# Mutating a minibinder against an Ilumatobacter sigma factor

The target is a sigma-70 family RNA polymerase sigma factor from Ilumatobacter, possibly just one domain of it.

Target sequence: MSGNGQLTLREAYEKWADELVRFATVLVGPGDAADVVADAFVGLLDDERSWGDVDRPRSYLFGVVANRSKMRHRAVGRRRRREERYERVTAPMGGSREPVVVDAHRLLDGLSQQQRAVVYLAYWEDWTAADIATHLGVSDGTVRKQLARARAALREELS

Starting minibinder: MVEELAKEYAEMIKEIIEESEKAENKKEYLESALEELEEYLKEIRHELKEELKKASGDDKEEILKALVLLMVMFIQVDDMKDGVKKMDD

All structures and effects on binding described here are computed predictions, not measurements.

## Trial 1: D82N

The starting design is the first template, the best design so far against which a mutation is judged. Asp82, on the binder's third helix, forms a salt bridge with the target's Arg151. Replacing it with asparagine sharply decreases predicted affinity.

Asn82 only grazes Arg151. The amide is about the size of the carboxylate but neutral, so losing a negative charge near the arginine is the likely cost.

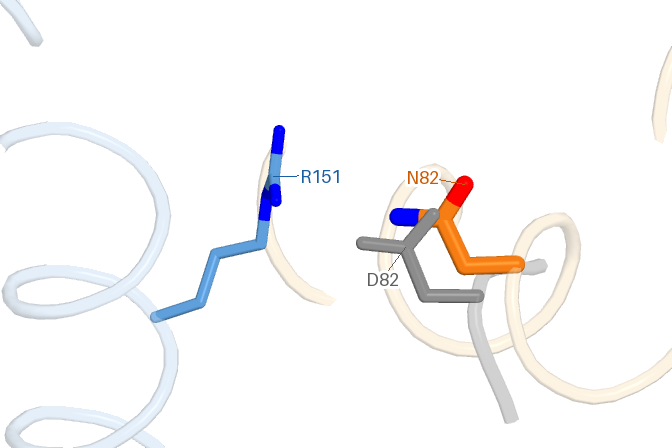
D82N beside target Arg151, with the old side chain in gray, the new one in orange and target residues in blue. Dashes in these pictures mark polar contacts in a single prediction; the text goes by what most predictions agree on, which may be fewer bonds.

## Trial 2: I75L

Binder Ile75, also on helix 3, rests against the target's Val119, Tyr123, Arg151 and Leu154. With leucine here, predicted affinity increases, and I75L becomes the template.

Leu75 trades Val119 for Ala150 and keeps the other partners. The binder's Arg45 and Met71 gain contact with target Tyr123, although its Asp82 loses the salt bridge. Leucine branches farther from the backbone than isoleucine, which may fit this largely nonpolar pocket better.

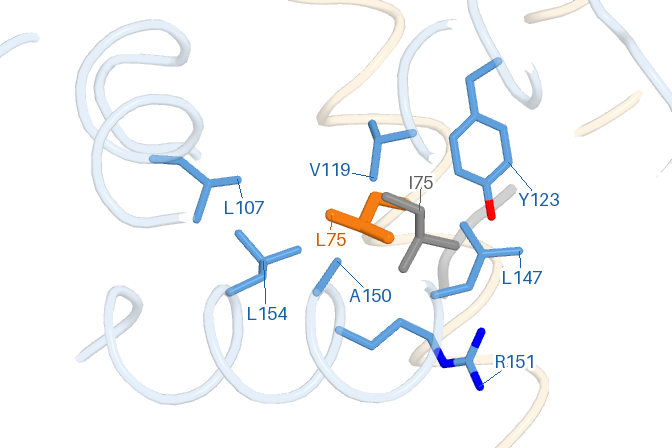
I75L among target Val119, Tyr123, Ala150, Arg151 and Leu154.

## Trial 3: D79Y

One helical turn along, binder Asp79 touches the target's Arg151 and Arg155, forming a salt bridge with the latter. Tyrosine in its place brings a large decrease in predicted affinity.

Tyr79 touches only Arg155, and the binder shifts on the target. Its Asp78 and Asp82 form salt bridges with Arg151, but these apparently cannot make up for exchanging a small acid for a bulky, neutral ring.

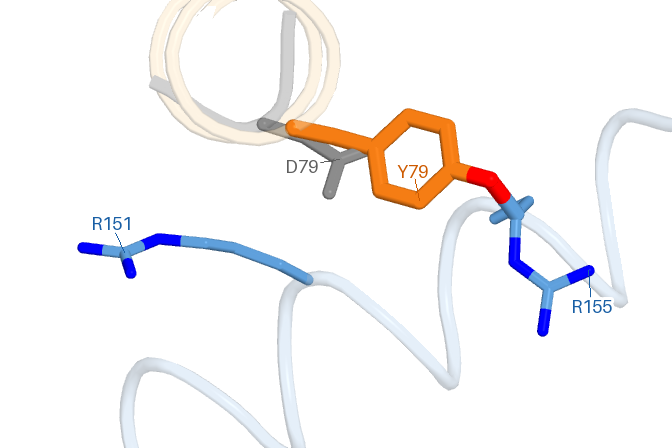
D79Y next to target Arg151 and Arg155.

## Trial 4: L75V

The template's Leu75 sits among target Tyr123, Ala150, Arg151 and Leu154. When it is shortened to valine, predicted affinity decreases steeply.

Val75 reaches Val119 instead of Ala150, and the binder repositions, breaking the contact between its Leu64 and target Trp124. Valine has the same partners as the original isoleucine, so depth of fit probably matters: its shorter side chain may leave the pocket underfilled.

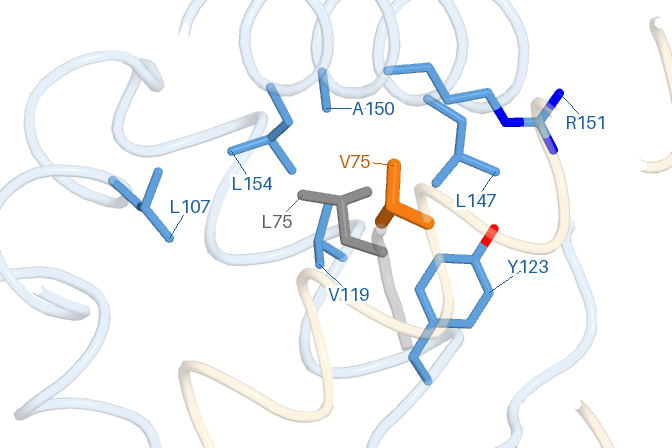
L75V with target Val119, Tyr123, Ala150, Arg151 and Leu154.

## Trial 5: D79W

This mutation puts tryptophan in place of binder Asp79, which lies against target Arg151 and pairs with Arg155. Predicted affinity decreases markedly.

Trp79 keeps contact with Arg155 alone, and the binding geometry changes. Aromatic rings can stack against arginine, but both rings tried here fare poorly, suggesting that this spot prefers a compact, negatively charged side chain.

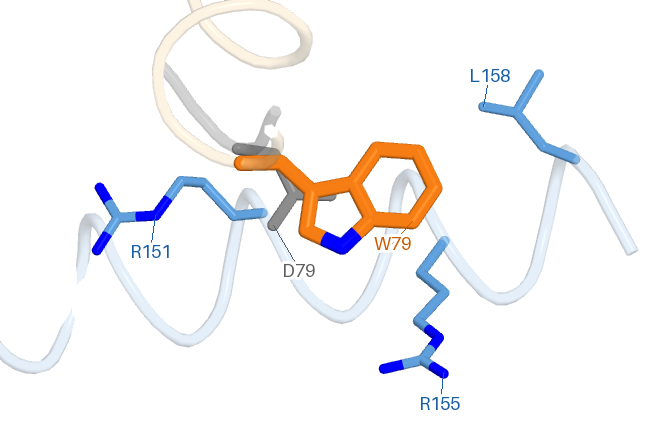
D79W near target Arg151, Arg155 and Leu158.

## Trial 6: M71S

Binder Met71, on helix 3, nestles against the target's aromatic Tyr120, Tyr123 and Trp124. Changing it to serine causes a major decrease in predicted affinity.

No reliable bound arrangement emerges, so there are no new contacts to read. A long, flexible methionine can mold itself to aromatic rings, whereas a small, polar serine would probably leave a cavity.

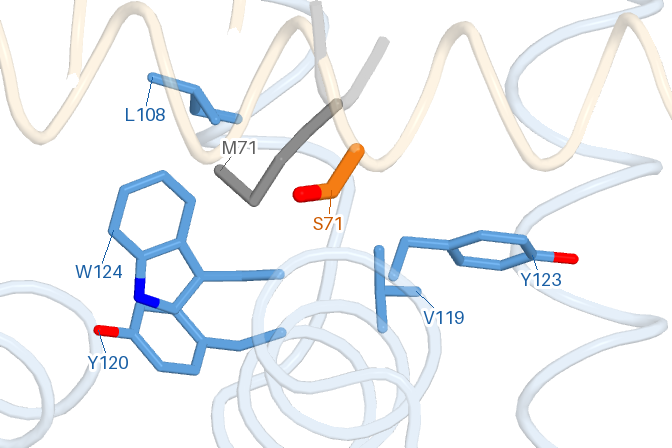
M71S amid target Tyr120, Tyr123 and Trp124.

## Trial 7: F74M

Phe74, on the same binder helix, leans on target Tyr123. Methionine leaves predicted affinity essentially unchanged, and the template keeps its phenylalanine.

Met74 still meets Tyr123, and binder Asp82 regains its salt bridge with target Arg151. The contact at position 74 does not appear to need an aromatic ring.

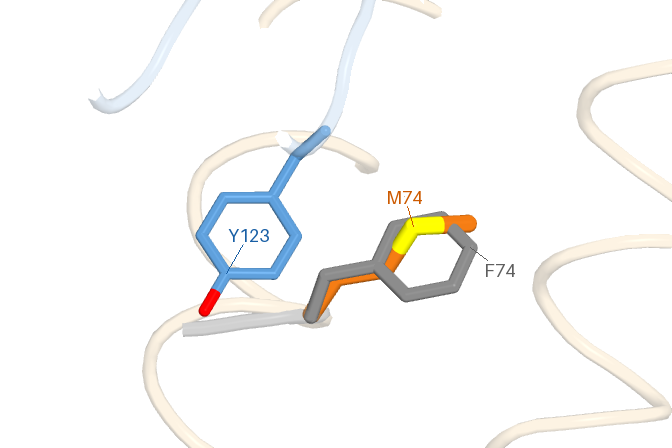
F74M alongside target Tyr123.

## Trial 8: V72E

The binder's Val72, on helix 3, faces target Ala104 and Leu107. With glutamate there, predicted affinity decreases substantially.

Glu72 holds on to Leu107 but loses Ala104, and the binder moves. New salt bridges form elsewhere, including one from binder Lys49 to target Glu125. They probably cannot repay the cost of pressing a carboxylate against a nonpolar patch.

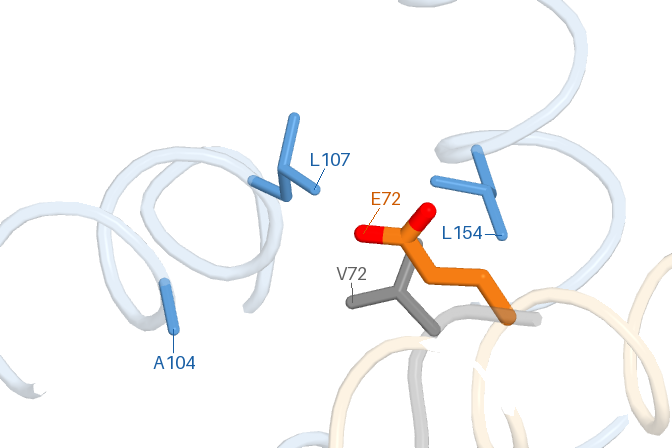
V72E facing target Ala104, Leu107 and Leu154.

## Trial 9: L67Y

Binder Leu67, earlier on helix 3, lies against target Trp124. Swapping it for tyrosine decreases predicted affinity by a wide margin.

Tyr67 reaches Val26 and Tyr120 as well as Trp124. However, the binder is displaced: its Leu64 loses target Trp124, and its Met71 loses target Tyr123. The larger ring seems to win its contacts at its neighbors' expense.

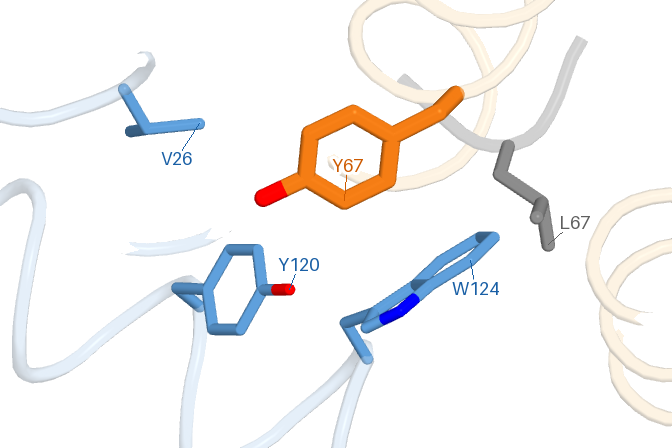
L67Y with target Val26, Tyr120 and Trp124.

## Trial 10: K60Q

Lys60, near the start of the binder's third helix, sits close to another positive charge, target Arg22. Neutral glutamine produces a large decrease in predicted affinity.

Gln60 makes no lasting contact with the target. Removing a like charge would ordinarily be expected to help, and the contacts do not explain this result.

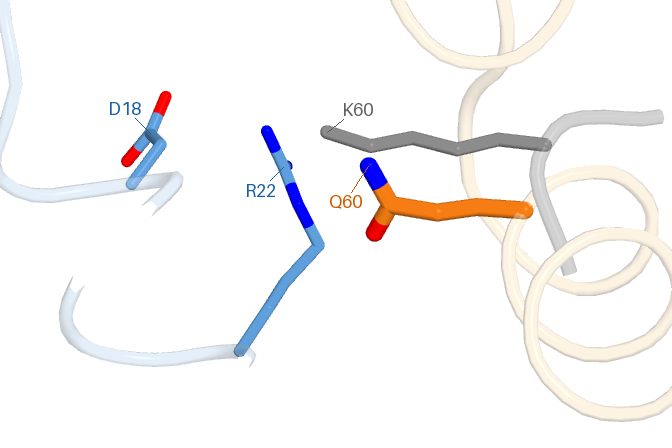
K60Q near target Asp18 and Arg22.

## Trial 11: D78R

On helix 3, binder Asp78 lies against target Tyr123 and hydrogen bonds to it. Arginine at this position strongly decreases predicted affinity.

The complex can no longer be modelled with confidence. Arginine removes a short hydrogen bond acceptor and brings a positive charge near target Arg151, and either change could be responsible.

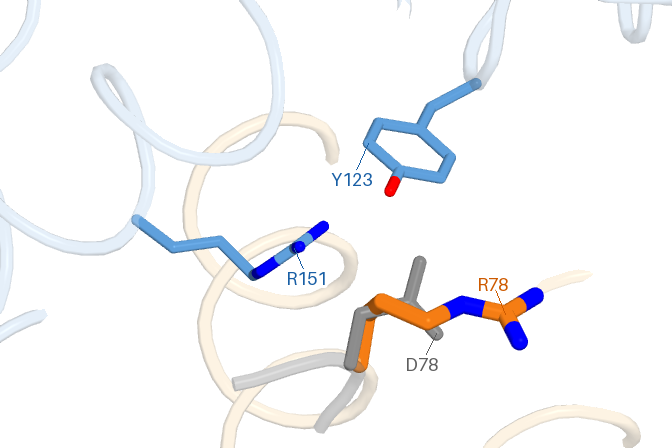
D78R beside target Tyr123 and Arg151.

## Trial 12: F74L

Here leucine replaces binder Phe74, whose partner is target Tyr123. Predicted affinity increases, making F74L+I75L the template.

Leu74 keeps the Tyr123 contact, and the gains appear elsewhere. Binder Met71 reaches target Leu108, binder Val72 meets target Val101, and binder Gln76 hydrogen bonds to the backbone of target Pro99. Since methionine made little difference, leucine's compact, branched shape may be what lets the helix settle against these residues.

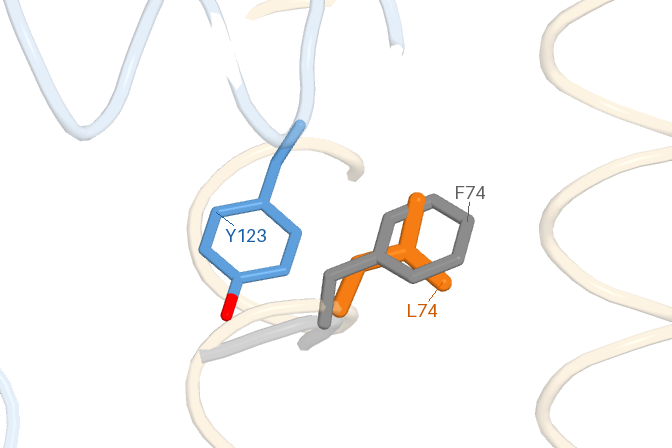
F74L against target Tyr123.

## Trial 13: D78M

In the current template, binder Asp78 hydrogen bonds to target Tyr123 and also forms a salt bridge with Arg151. Predicted affinity decreases heavily when it becomes methionine.

As with arginine, no dependable binding mode is found. Methionine is neutral, so charge repulsion cannot account for both results. More likely, the site needs the short carboxylate itself.

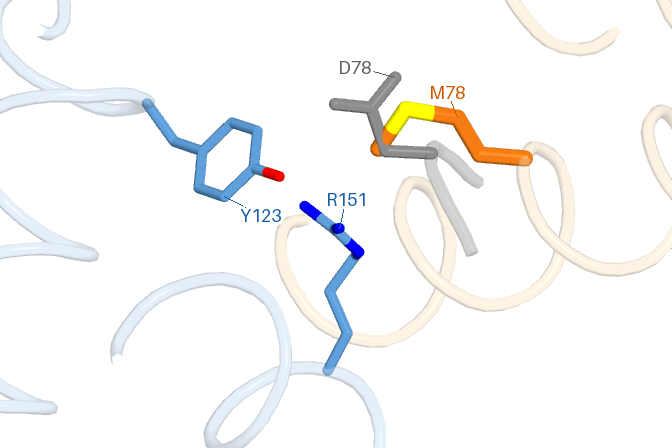
D78M with target Tyr123 and Arg151.

## Trial 14: D82E

Binder Asp82, salt bridged to target Arg151 in this template, is lengthened to glutamate. Predicted affinity holds about steady, and the mutation is not carried forward.

Glu82 only brushes Arg151, and binder Asp78 loses its own bridge to that arginine. Asparagine made similarly faint contact yet fared far worse, albeit on an earlier template. Negative charge in this area may therefore matter more than one particular ion pair.

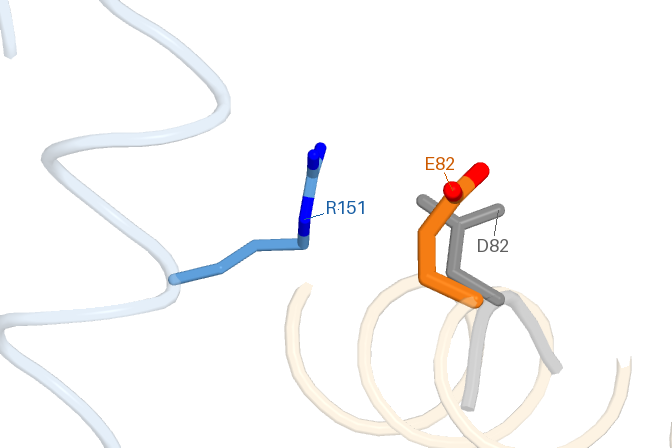
D82E next to target Arg151.

## Trial 15: A10S

Ala10, on the binder's first helix, makes only glancing contact with Glu98 and Val100 in a target loop. Serine has no appreciable effect on predicted affinity, so the template stays.

Ser10 skims the target's Val100 and Val102. At this lightly engaged position, an added hydroxyl probably has little to gain or disrupt.

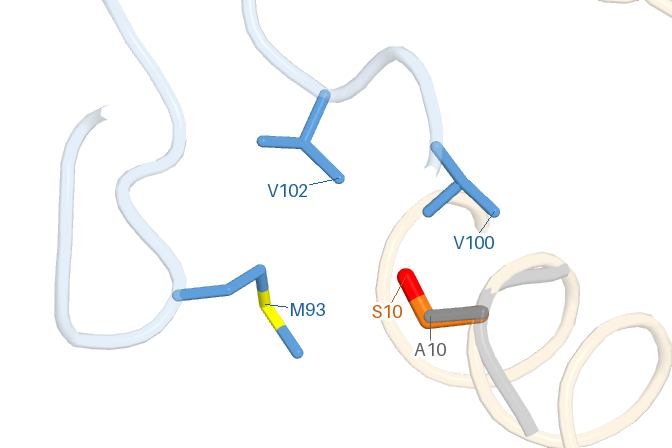
A10S near target Met93, Val100 and Val102.

## The final design: F74L+I75L

The best design carries F74L+I75L. Its predicted affinity is far higher than that of the starting design, and its interface is modelled with confidence.

Final sequence: MVEELAKEYAEMIKEIIEESEKAENKKEYLESALEELEEYLKEIRHELKEELKKASGDDKEEILKALVLLMVMLLQVDDMKDGVKKMDD

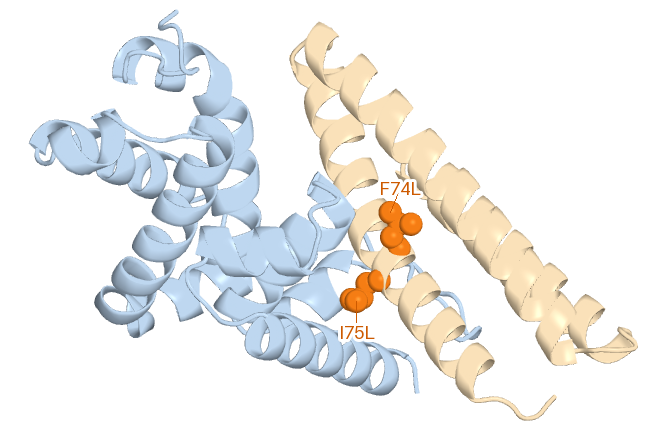
The whole final complex, with the target in pale blue, the binder in pale orange and the F74L+I75L side chains as orange spheres.

## What this target wants from a binder

The predictions favor a helix with a well-fitted nonpolar face. Binder Leu64, Leu67 and Val68 gather around target Trp124, while Met71 spans Leu108, Val119, Tyr120, Tyr123 and Trp124. Small, nonpolar Val72 suits the target's Ala104 and Leu107. Leucine is the best residue tried both at binder position 74, against Tyr123, and at 75, in the pocket beside Ala150 and Leu154.

Farther along that helix, the predictions favor acids facing the target's Arg151 and Arg155. Aspartate is preferred at binder positions 78 and 79, and either aspartate or glutamate serves at 82.

Other modelled contacts frame this core, though no trial mutates them. Binder Arg45 and Lys49 hydrogen bond to the target backbone at Tyr123 and Trp124 respectively, and Arg45 also pairs with Asp126. The binder's Tyr9, Ile13 and Gln76 engage the target loop around Val100.

The predictions argue against shrinking binder positions 71 or 75, putting an acid at 72, placing aromatic rings at 67 or 79, and removing the negative charge at 78 or 82. They also favor lysine over glutamine at 60, for reasons that remain unclear.